Student: How does a binder grip a surface where charged and greasy side chains sit side by side? The target is a thioesterase domain-containing protein from Profundibacterium mesophilum KAUST100406-0324, possibly just one domain of it.

Target sequence: MIVLDATISNVSYARDFGRIEAKVTLIVKTAHQPVRAIGIRTNVLARGDAPLRTRLLEDAAILVRNRLAVQSQRTAEVA

Starting minibinder: GELVTEEDFFRIVLEALEAEGIAPSELPEDIVIFLISYVQKGITKRQFRRLARRVLREAKAEGLSPEGSVSEEELRRVFAAVRQ

Co-folded model of the target and the binder:
């Protein structure tokens, strides 16, 4: 998976959990598929060593990769 | 509190869906992944119950999209695949 672009929106502070929540829309390219926009909701600790944008994008990318891996495994098993 | 188990996850999410008047078939996959991500990062049952109710209420207010929804069976599969 190649991430071509990312947009962060709906940023909010979940005070009860000490976390920042956001929606991240990733523009991704995967093998044998056209470029897609994938929206995913993520959460990170409100405090961190790296800039917030970086932490949100890294978390979102992990979640999208996991989602795509599950989908790929299902397709392979059916085939 | 102990971490939310797979069984706790499903029980709490189903209770929250009933409380908010949302059919499981209407629950978008991105919402499921979001809830699972909190569980994977460590959350008590009490905290998760509050989170699920808030997240589902917000999703309902924004309008649910059936195109991204998952069945109960798919929910269990996604949880197993995305677990720690």
């Amino acid at each position: 998976m190649i991430v071509l672009d990312a947009t962060i929106s709906n940023v909010s502070y979940a005070r009860d959990f000490g976390r920042i929540e956001a929606k991240v829309t990733l523009i991704v390219k995967t093998a044998h598929q056209p470029v897609r926009a994938i929206g995913i909701r993520t959460n990170v600790l409100a405090r961190g060593d790296a800039p917030l944008r970086t932490r949100l994008l890294e978390d979102a990318a992990i979640l999208v990769r996991n989602r795509l891996a599950v989908q790929s495994q299902r397709t392979a098993e059916v085939a | 509190g102990e971490l939310v188990t797979e069984e706790d996850f499903f029980r709490i999410v189903l209770e929250a869906l009933e409380a908010e008047g949302i059919a499981p078939s209407e629950l978008p996959e991105d919402i499921v992944i979001f809830l699972i991500s909190y569980v994977q990062k460590g959350i008590t049952k009490r905290q998760f119950r509050r989170l699920a109710r808030r997240v589902l209420r917000e999703a309902k207010a924004e309008g649910l999209s059936p195109e991204g929804s998952v069945s109960e069976e798919e929910l269990r599969r996604v949880f197993a695949a995305v677990r720690q």

Tutor: It has to cover the nonpolar patches while offering partners to the polar groups it takes out of water. Here that surface spans strands, a loop and helices. All the structures and binding outcomes we discuss come from computer prediction, not measurement. Each trial mutates the binder and is compared with the running best, initially the starting design.

Student: What happens with p.Phe34His in helix 2 and p.Glu62Tyr in helix 3?

Tutor: The pair is predicted to diminish binding. Phe34 originally lies against target Glu21, Arg41, Thr42 and Asn43, while Glu62 forms a salt bridge with target Arg41. The variant has no reliable placement. A smaller, more polar ring or the lost charge could be responsible.

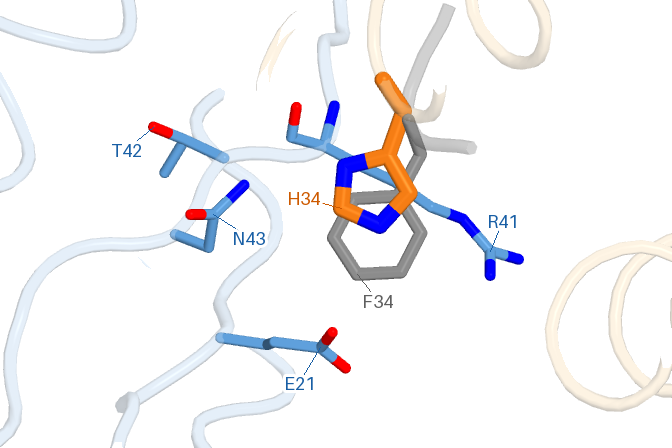
Position 34 in p.Phe34His with target Glu21, Arg41, Thr42 and Asn43, showing the old side chain in gray, the new in orange and the target's residues in blue. Throughout, dashed lines are the polar contacts of just the one model drawn; only those that persist from model to model count as bonds in the text.

Student: And p.Gly68Asp, in a loop?

Tutor: That is predicted to be neutral. Glycine has no lasting target contact, and aspartate gains a salt bridge to target Arg67. Perhaps that pairing only repays the cost of shedding water. The running best stays.

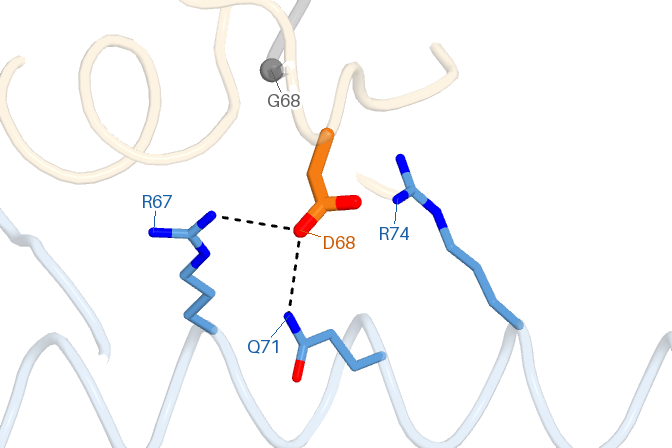
The p.Gly68Asp site with target Arg67, Gln71 and Arg74.

Student: What about p.Ile31Val in helix 2?

Tutor: It too is predicted to be neutral. Isoleucine rests against target Arg41, and the shorter valine loses that contact. Target Arg41 also loses its bridge to binder Glu62 and sits near the like charge of binder Arg54, apparently at little cost.

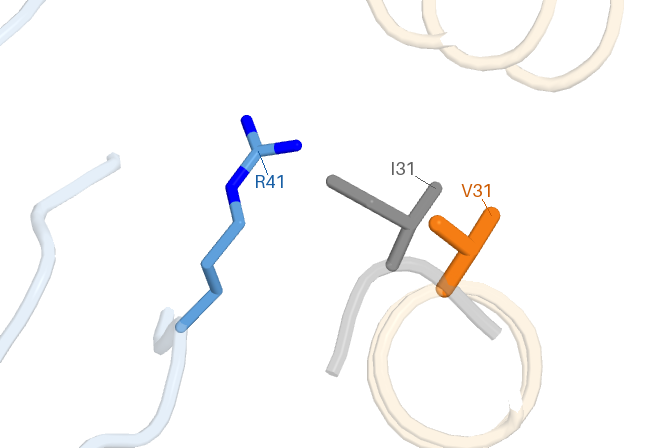
The p.Ile31Val site with target Arg41.

Student: And p.Ile31Pro at the same position?

Tutor: Predicted binding is again about unchanged. Proline also leaves target Arg41, which exchanges binder Glu62 for Glu58 and has binder Arg54 nearby. Binder Asp30 gains a bridge to target Arg67. Both substitutions suggest that the isoleucine's contact is dispensable, though neither is kept.

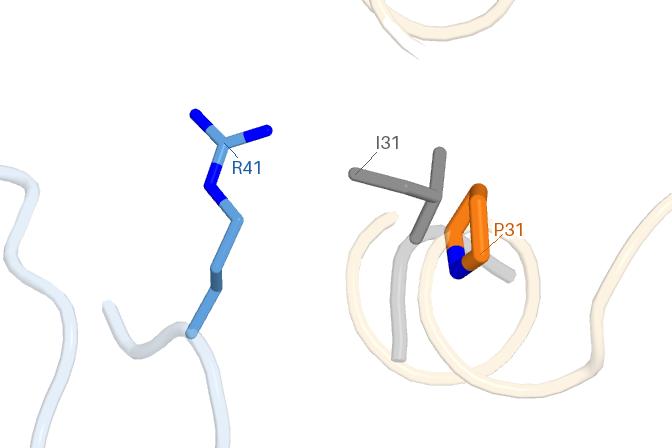
The p.Ile31Pro site with target Arg41.

Student: How does p.Tyr38Leu, further along helix 2, fare?

Tutor: This mutation is predicted to be deleterious. Tyrosine nestles among target Phe17, Arg19, Glu21 and Asn43 and hydrogen bonds to Glu21. With leucine, the model finds no dependable arrangement. I infer that this mixed surface suits a broad ring with a polar tip, and leucine offers neither.

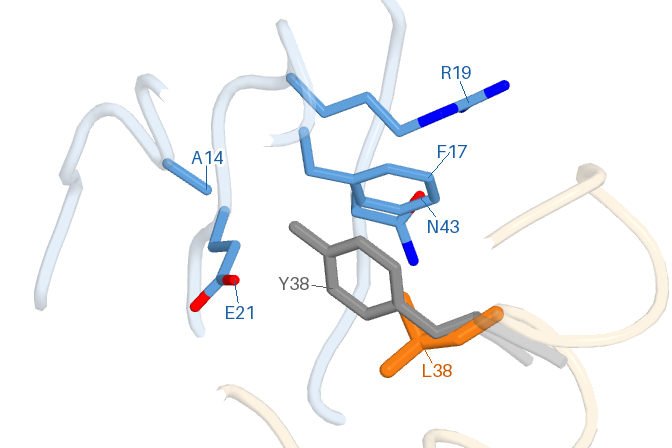
The p.Tyr38Leu site with target Ala14, Phe17, Arg19, Glu21 and Asn43.

Student: What of p.Glu29Gln in helix 2 with p.Arg77Trp in helix 4?

Tutor: Together they are predicted to be neutral. Position 29 loses its bridge to target Arg67 and only grazes target Arg67, Val70 and Gln71. Position 77 trades a like-charge encounter with target Arg74 for packing against that residue and target Glu77. Binder Lys41 adds a backbone hydrogen bond with target Arg19, and binder Glu58 again replaces Glu62 at target Arg41. Gains and losses may cancel, and the pair is dropped.

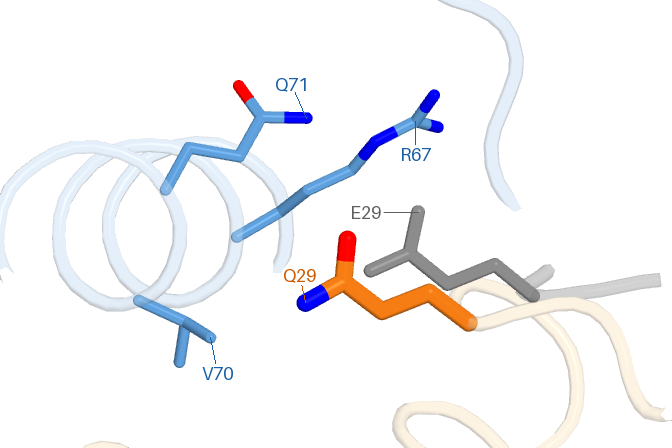
The p.Glu29Gln site with target Arg67, Val70 and Gln71.

Student: And p.Arg77Asn alone?

Tutor: The prediction is neutral. Asparagine removes the positive charge beside target Arg74 but makes no persistent contact itself, suggesting that any repulsion there is mild. The starting design remains the running best.

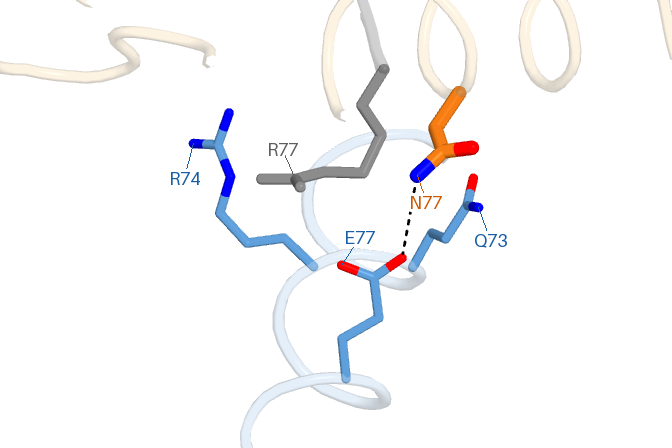
The p.Arg77Asn site with target Gln73, Arg74 and Glu77.

Student: What about combining p.Ile31Val, p.Pro66Ser, p.Gly68Asp and p.Ala81Leu?

Tutor: This set is predicted to boost binding and becomes the running best. In helix 4, Ala81 only brushes target Val70, whereas leucine packs against target Ala69 and Val70. Val31 gives up target Arg41, loop position 66 stays out of contact, and Asp68 skims target Arg67 and Arg74. Binder Glu29 gains a hydrogen bond to target Gln71, and Glu58 takes over from Glu62 at target Arg41. Leucine covering a greasy patch is a plausible cause, since p.Ile31Val and p.Gly68Asp are each neutral alone, but no variant isolates it.

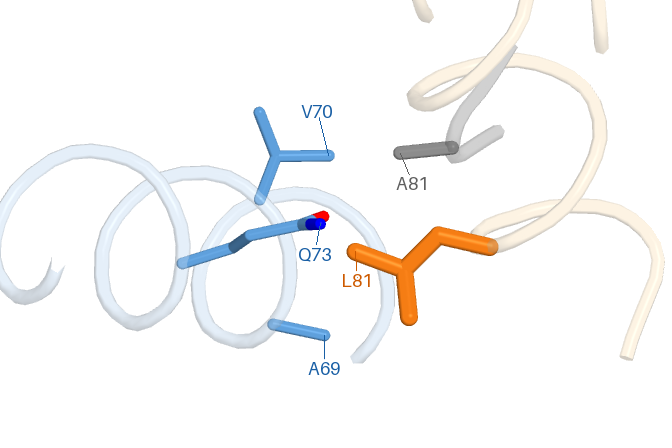
The p.Ala81Leu site with target Ala69, Val70 and Gln73.

Student: What comes of p.Phe34Glu and p.Lys41Glu, both in helix 2?

Tutor: They are predicted to diminish binding sharply, leaving no credible complex. In the running best, Lys41 bridges to target Asp59, hydrogen bonds to the backbone of target Asn43 and lies along target Arg19 despite their like charges. Glutamate there could repel Asp59, while glutamate replacing the Phe34 ring could repel target Glu21. Their effects cannot be separated.

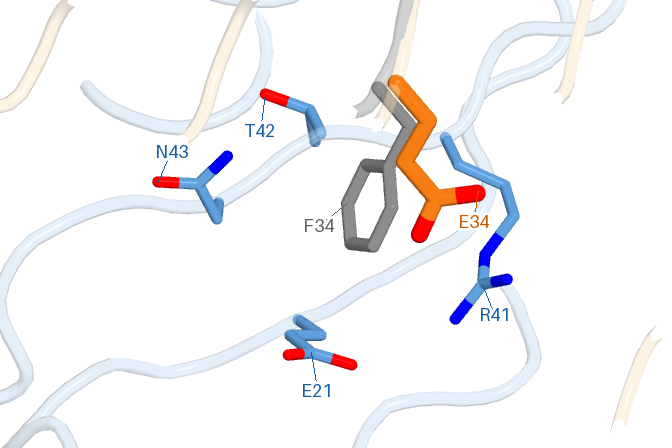
The p.Phe34Glu site with target Glu21, Arg41, Thr42 and Asn43, with the variant overlaid on the earlier design's pose.

Student: And p.Ile33Val, p.Lys41Leu, p.Leu51Glu and p.Asp68Asn together?

Tutor: That combination is predicted to be strongly deleterious, and its placement is uncertain. Beforehand, Ile33 in helix 2 packs against target Leu63 and Arg67, Leu51 in helix 3 meets target Phe17, and Asp68 makes only glancing contact. Trimming one nonpolar side chain, charging another and removing the lysine that pairs with target Asp59 could all contribute.

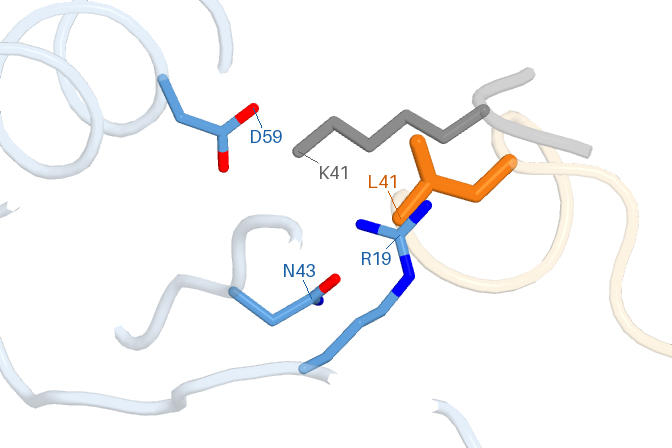
The p.Lys41Leu site with target Arg19, Asn43 and Asp59.

Student: What does p.Gln40Arg do in helix 2?

Tutor: It is predicted to diminish binding. Glutamine has no regular partner on the target, while arginine gains a bridge to target Asp59. Binder Lys41 adds a hydrogen bond to target Asn43, but binder Ser69 loses its backbone hydrogen bond with target Arg74. Arginine may compete with Lys41 for the same acid, though the contacts do not settle the cause.

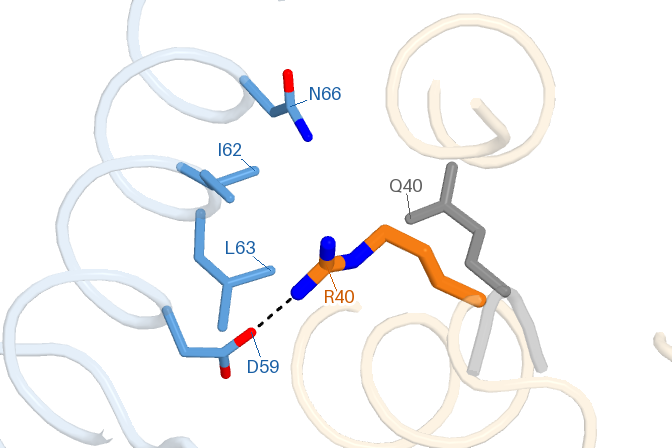
The p.Gln40Arg site with target Asp59, Ile62, Leu63 and Asn66.

Student: How about p.Ile33Ser, p.Phe34Ala, p.Ile43Leu and p.Glu58Asp?

Tutor: These are predicted to diminish binding greatly, with no trustworthy pose. Serine and alanine remove much of the bulk that helix 2 presents to target Leu63 and the strand around target Thr42. The other mutations reshape loop residue Ile43, which touches target Phe17, and shorten the acid paired with target Arg41. Lost packing seems likely, but blame cannot be assigned to one position.

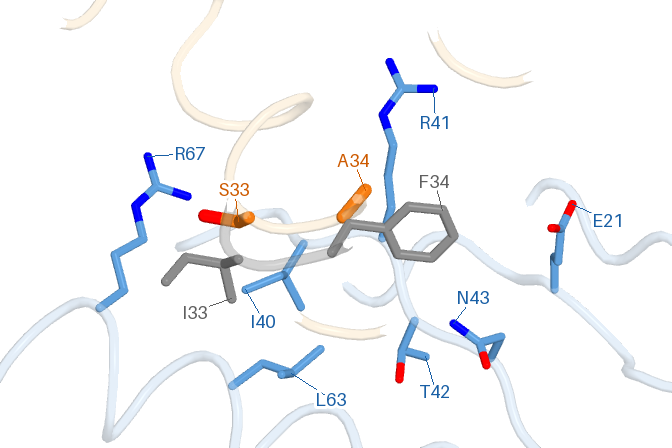
The p.Phe34Ala and p.Ile33Ser sites with target Glu21, Ile40, Arg41, Thr42, Asn43, Leu63 and Arg67.

Student: And p.Glu29Thr, p.Phe34Ile, p.Ser37Val and p.Glu74Asn?

Tutor: The group is predicted to be highly deleterious, and the binder cannot be placed with confidence. It removes the acids through which Glu29 and Glu74 pair with target Arg67 and Arg74, respectively, along with the Phe34 ring and the Ser37 hydroxyl that bonds to target Asn43. Threonine, isoleucine and valine also branch near the backbone, which might destabilize helix 2.

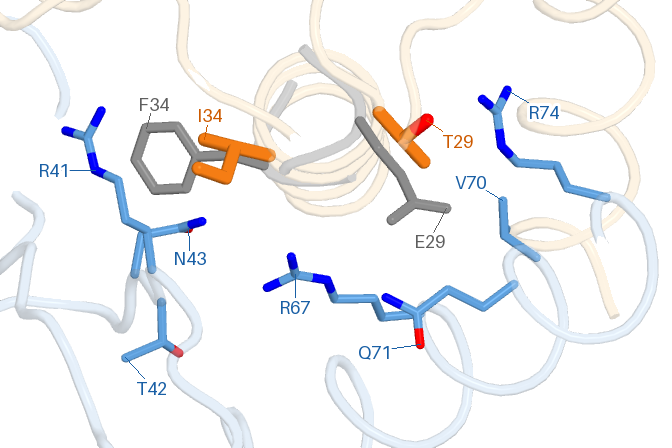
The p.Phe34Ile and p.Glu29Thr sites with target Arg41, Thr42, Asn43, Arg67, Val70, Gln71 and Arg74, with the variant overlaid on the earlier design's pose.

Student: What follows from p.Ser37Ala, p.Arg50Ile, p.Leu51Lys and p.Glu74Met?

Tutor: They are predicted to be deleterious. Ala37 still touches target Leu63 but cannot hydrogen bond to target Asn43. In helix 3, Ile50 gives up a bridge to target Asp16 and scarcely reaches target Phe17. Lys51 keeps contact with Phe17 and pairs with target Glu21, which loses binder Arg54. Met74 merely packs against target Arg74, where glutamate forms a bridge. Extra packing by binder Ile33 and Lys41 apparently cannot offset the polar losses. The running best stands.

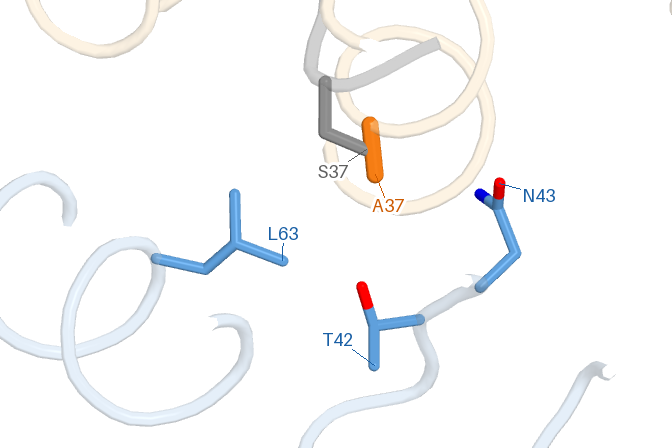
The p.Ser37Ala site with target Thr42, Asn43 and Leu63.

Student: What about p.Ser69Thr, in a loop?

Tutor: It is predicted to be beneficial and joins the running best. Both residues make the same backbone hydrogen bond with target Arg74, and binder Glu29 gains packing against target Arg67. The added methyl might steady the loop, but the contacts explain little.

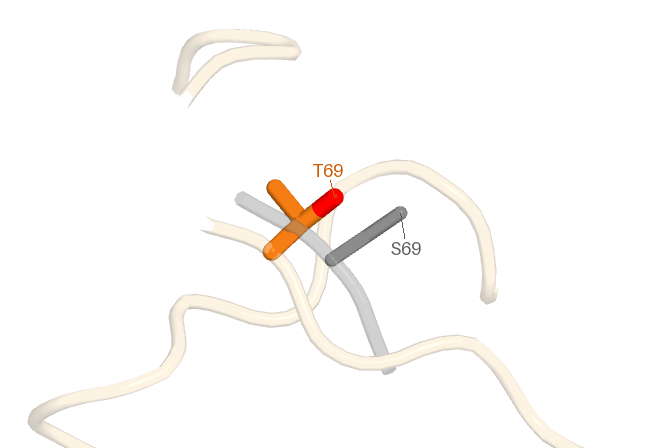
The p.Ser69Thr site, with no target residue close enough to draw.

Student: And p.Gln40Leu with p.Ser65Pro, in helix 2 and a loop?

Tutor: This pair is predicted to boost binding and is carried forward. Neither position holds a target contact before or after, although binder Asp68 gains a hydrogen bond to target Gln71. Leucine may favor the helix and proline may stiffen the loop, but neither can be credited alone.

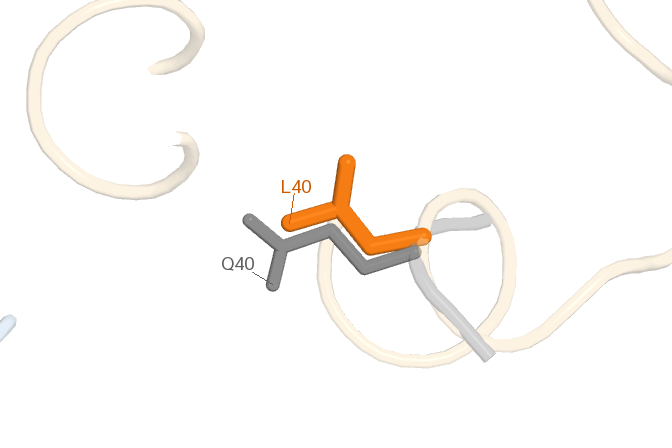
The p.Gln40Leu site, with no target residue close enough to draw.

Student: Which design is best overall?

Tutor: That last one, which is predicted to bind far better than the start and has a confidently modelled interface. It carries p.Ile31Val, p.Gln40Leu, p.Ser65Pro, p.Pro66Ser, p.Gly68Asp, p.Ser69Thr and p.Ala81Leu.

Final sequence: GELVTEEDFFRIVLEALEAEGIAPSELPEDVVIFLISYVLKGITKRQFRRLARRVLREAKAEGLPSEDTVSEEELRRVFALVRQ

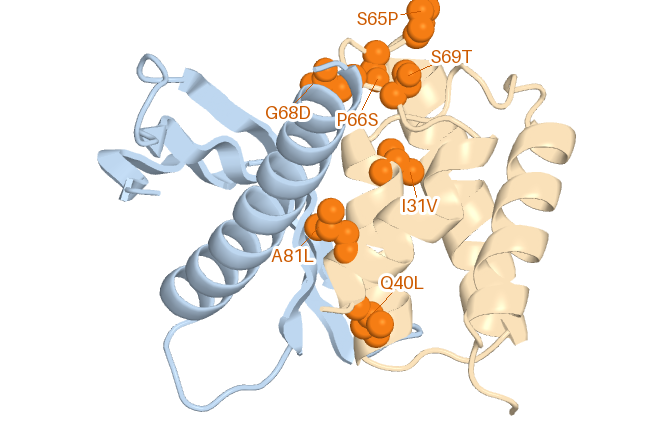
The whole final complex, with the target pale blue, the binder pale orange and side chains that differ from the start as orange spheres.

Student: So what does this target want from a binder?

Tutor: The predictions favor keeping the face of helix 2: aromatic Phe34 and Tyr38 against the target's strands, nonpolar Ile33 on target Leu63, the Ser37 hydroxyl at target Asn43, and positive Lys41 at target Asp59. The evidence is most direct for Tyr38, since the others change only in groups.

Around that face, they favor nonpolar Ile43 and Leu51 on target Phe17, and Leu81 on target Ala69 and Val70. Binder Arg50 and Arg54 meet target Asp16 and Glu21, while the binder's acids Glu29, Glu58, Asp68 and Glu74 meet the target's arginines. The best design also has Thr69, plus Leu40 with Pro65, which may help indirectly. Binder positions 31 and 77 tolerate the substitutions tried.

The predictions argue against replacing the central rings, stripping away polar partners or putting arginine at position 40. They also caution against judging by a new salt bridge alone, since one can accompany a neutral or deleterious outcome.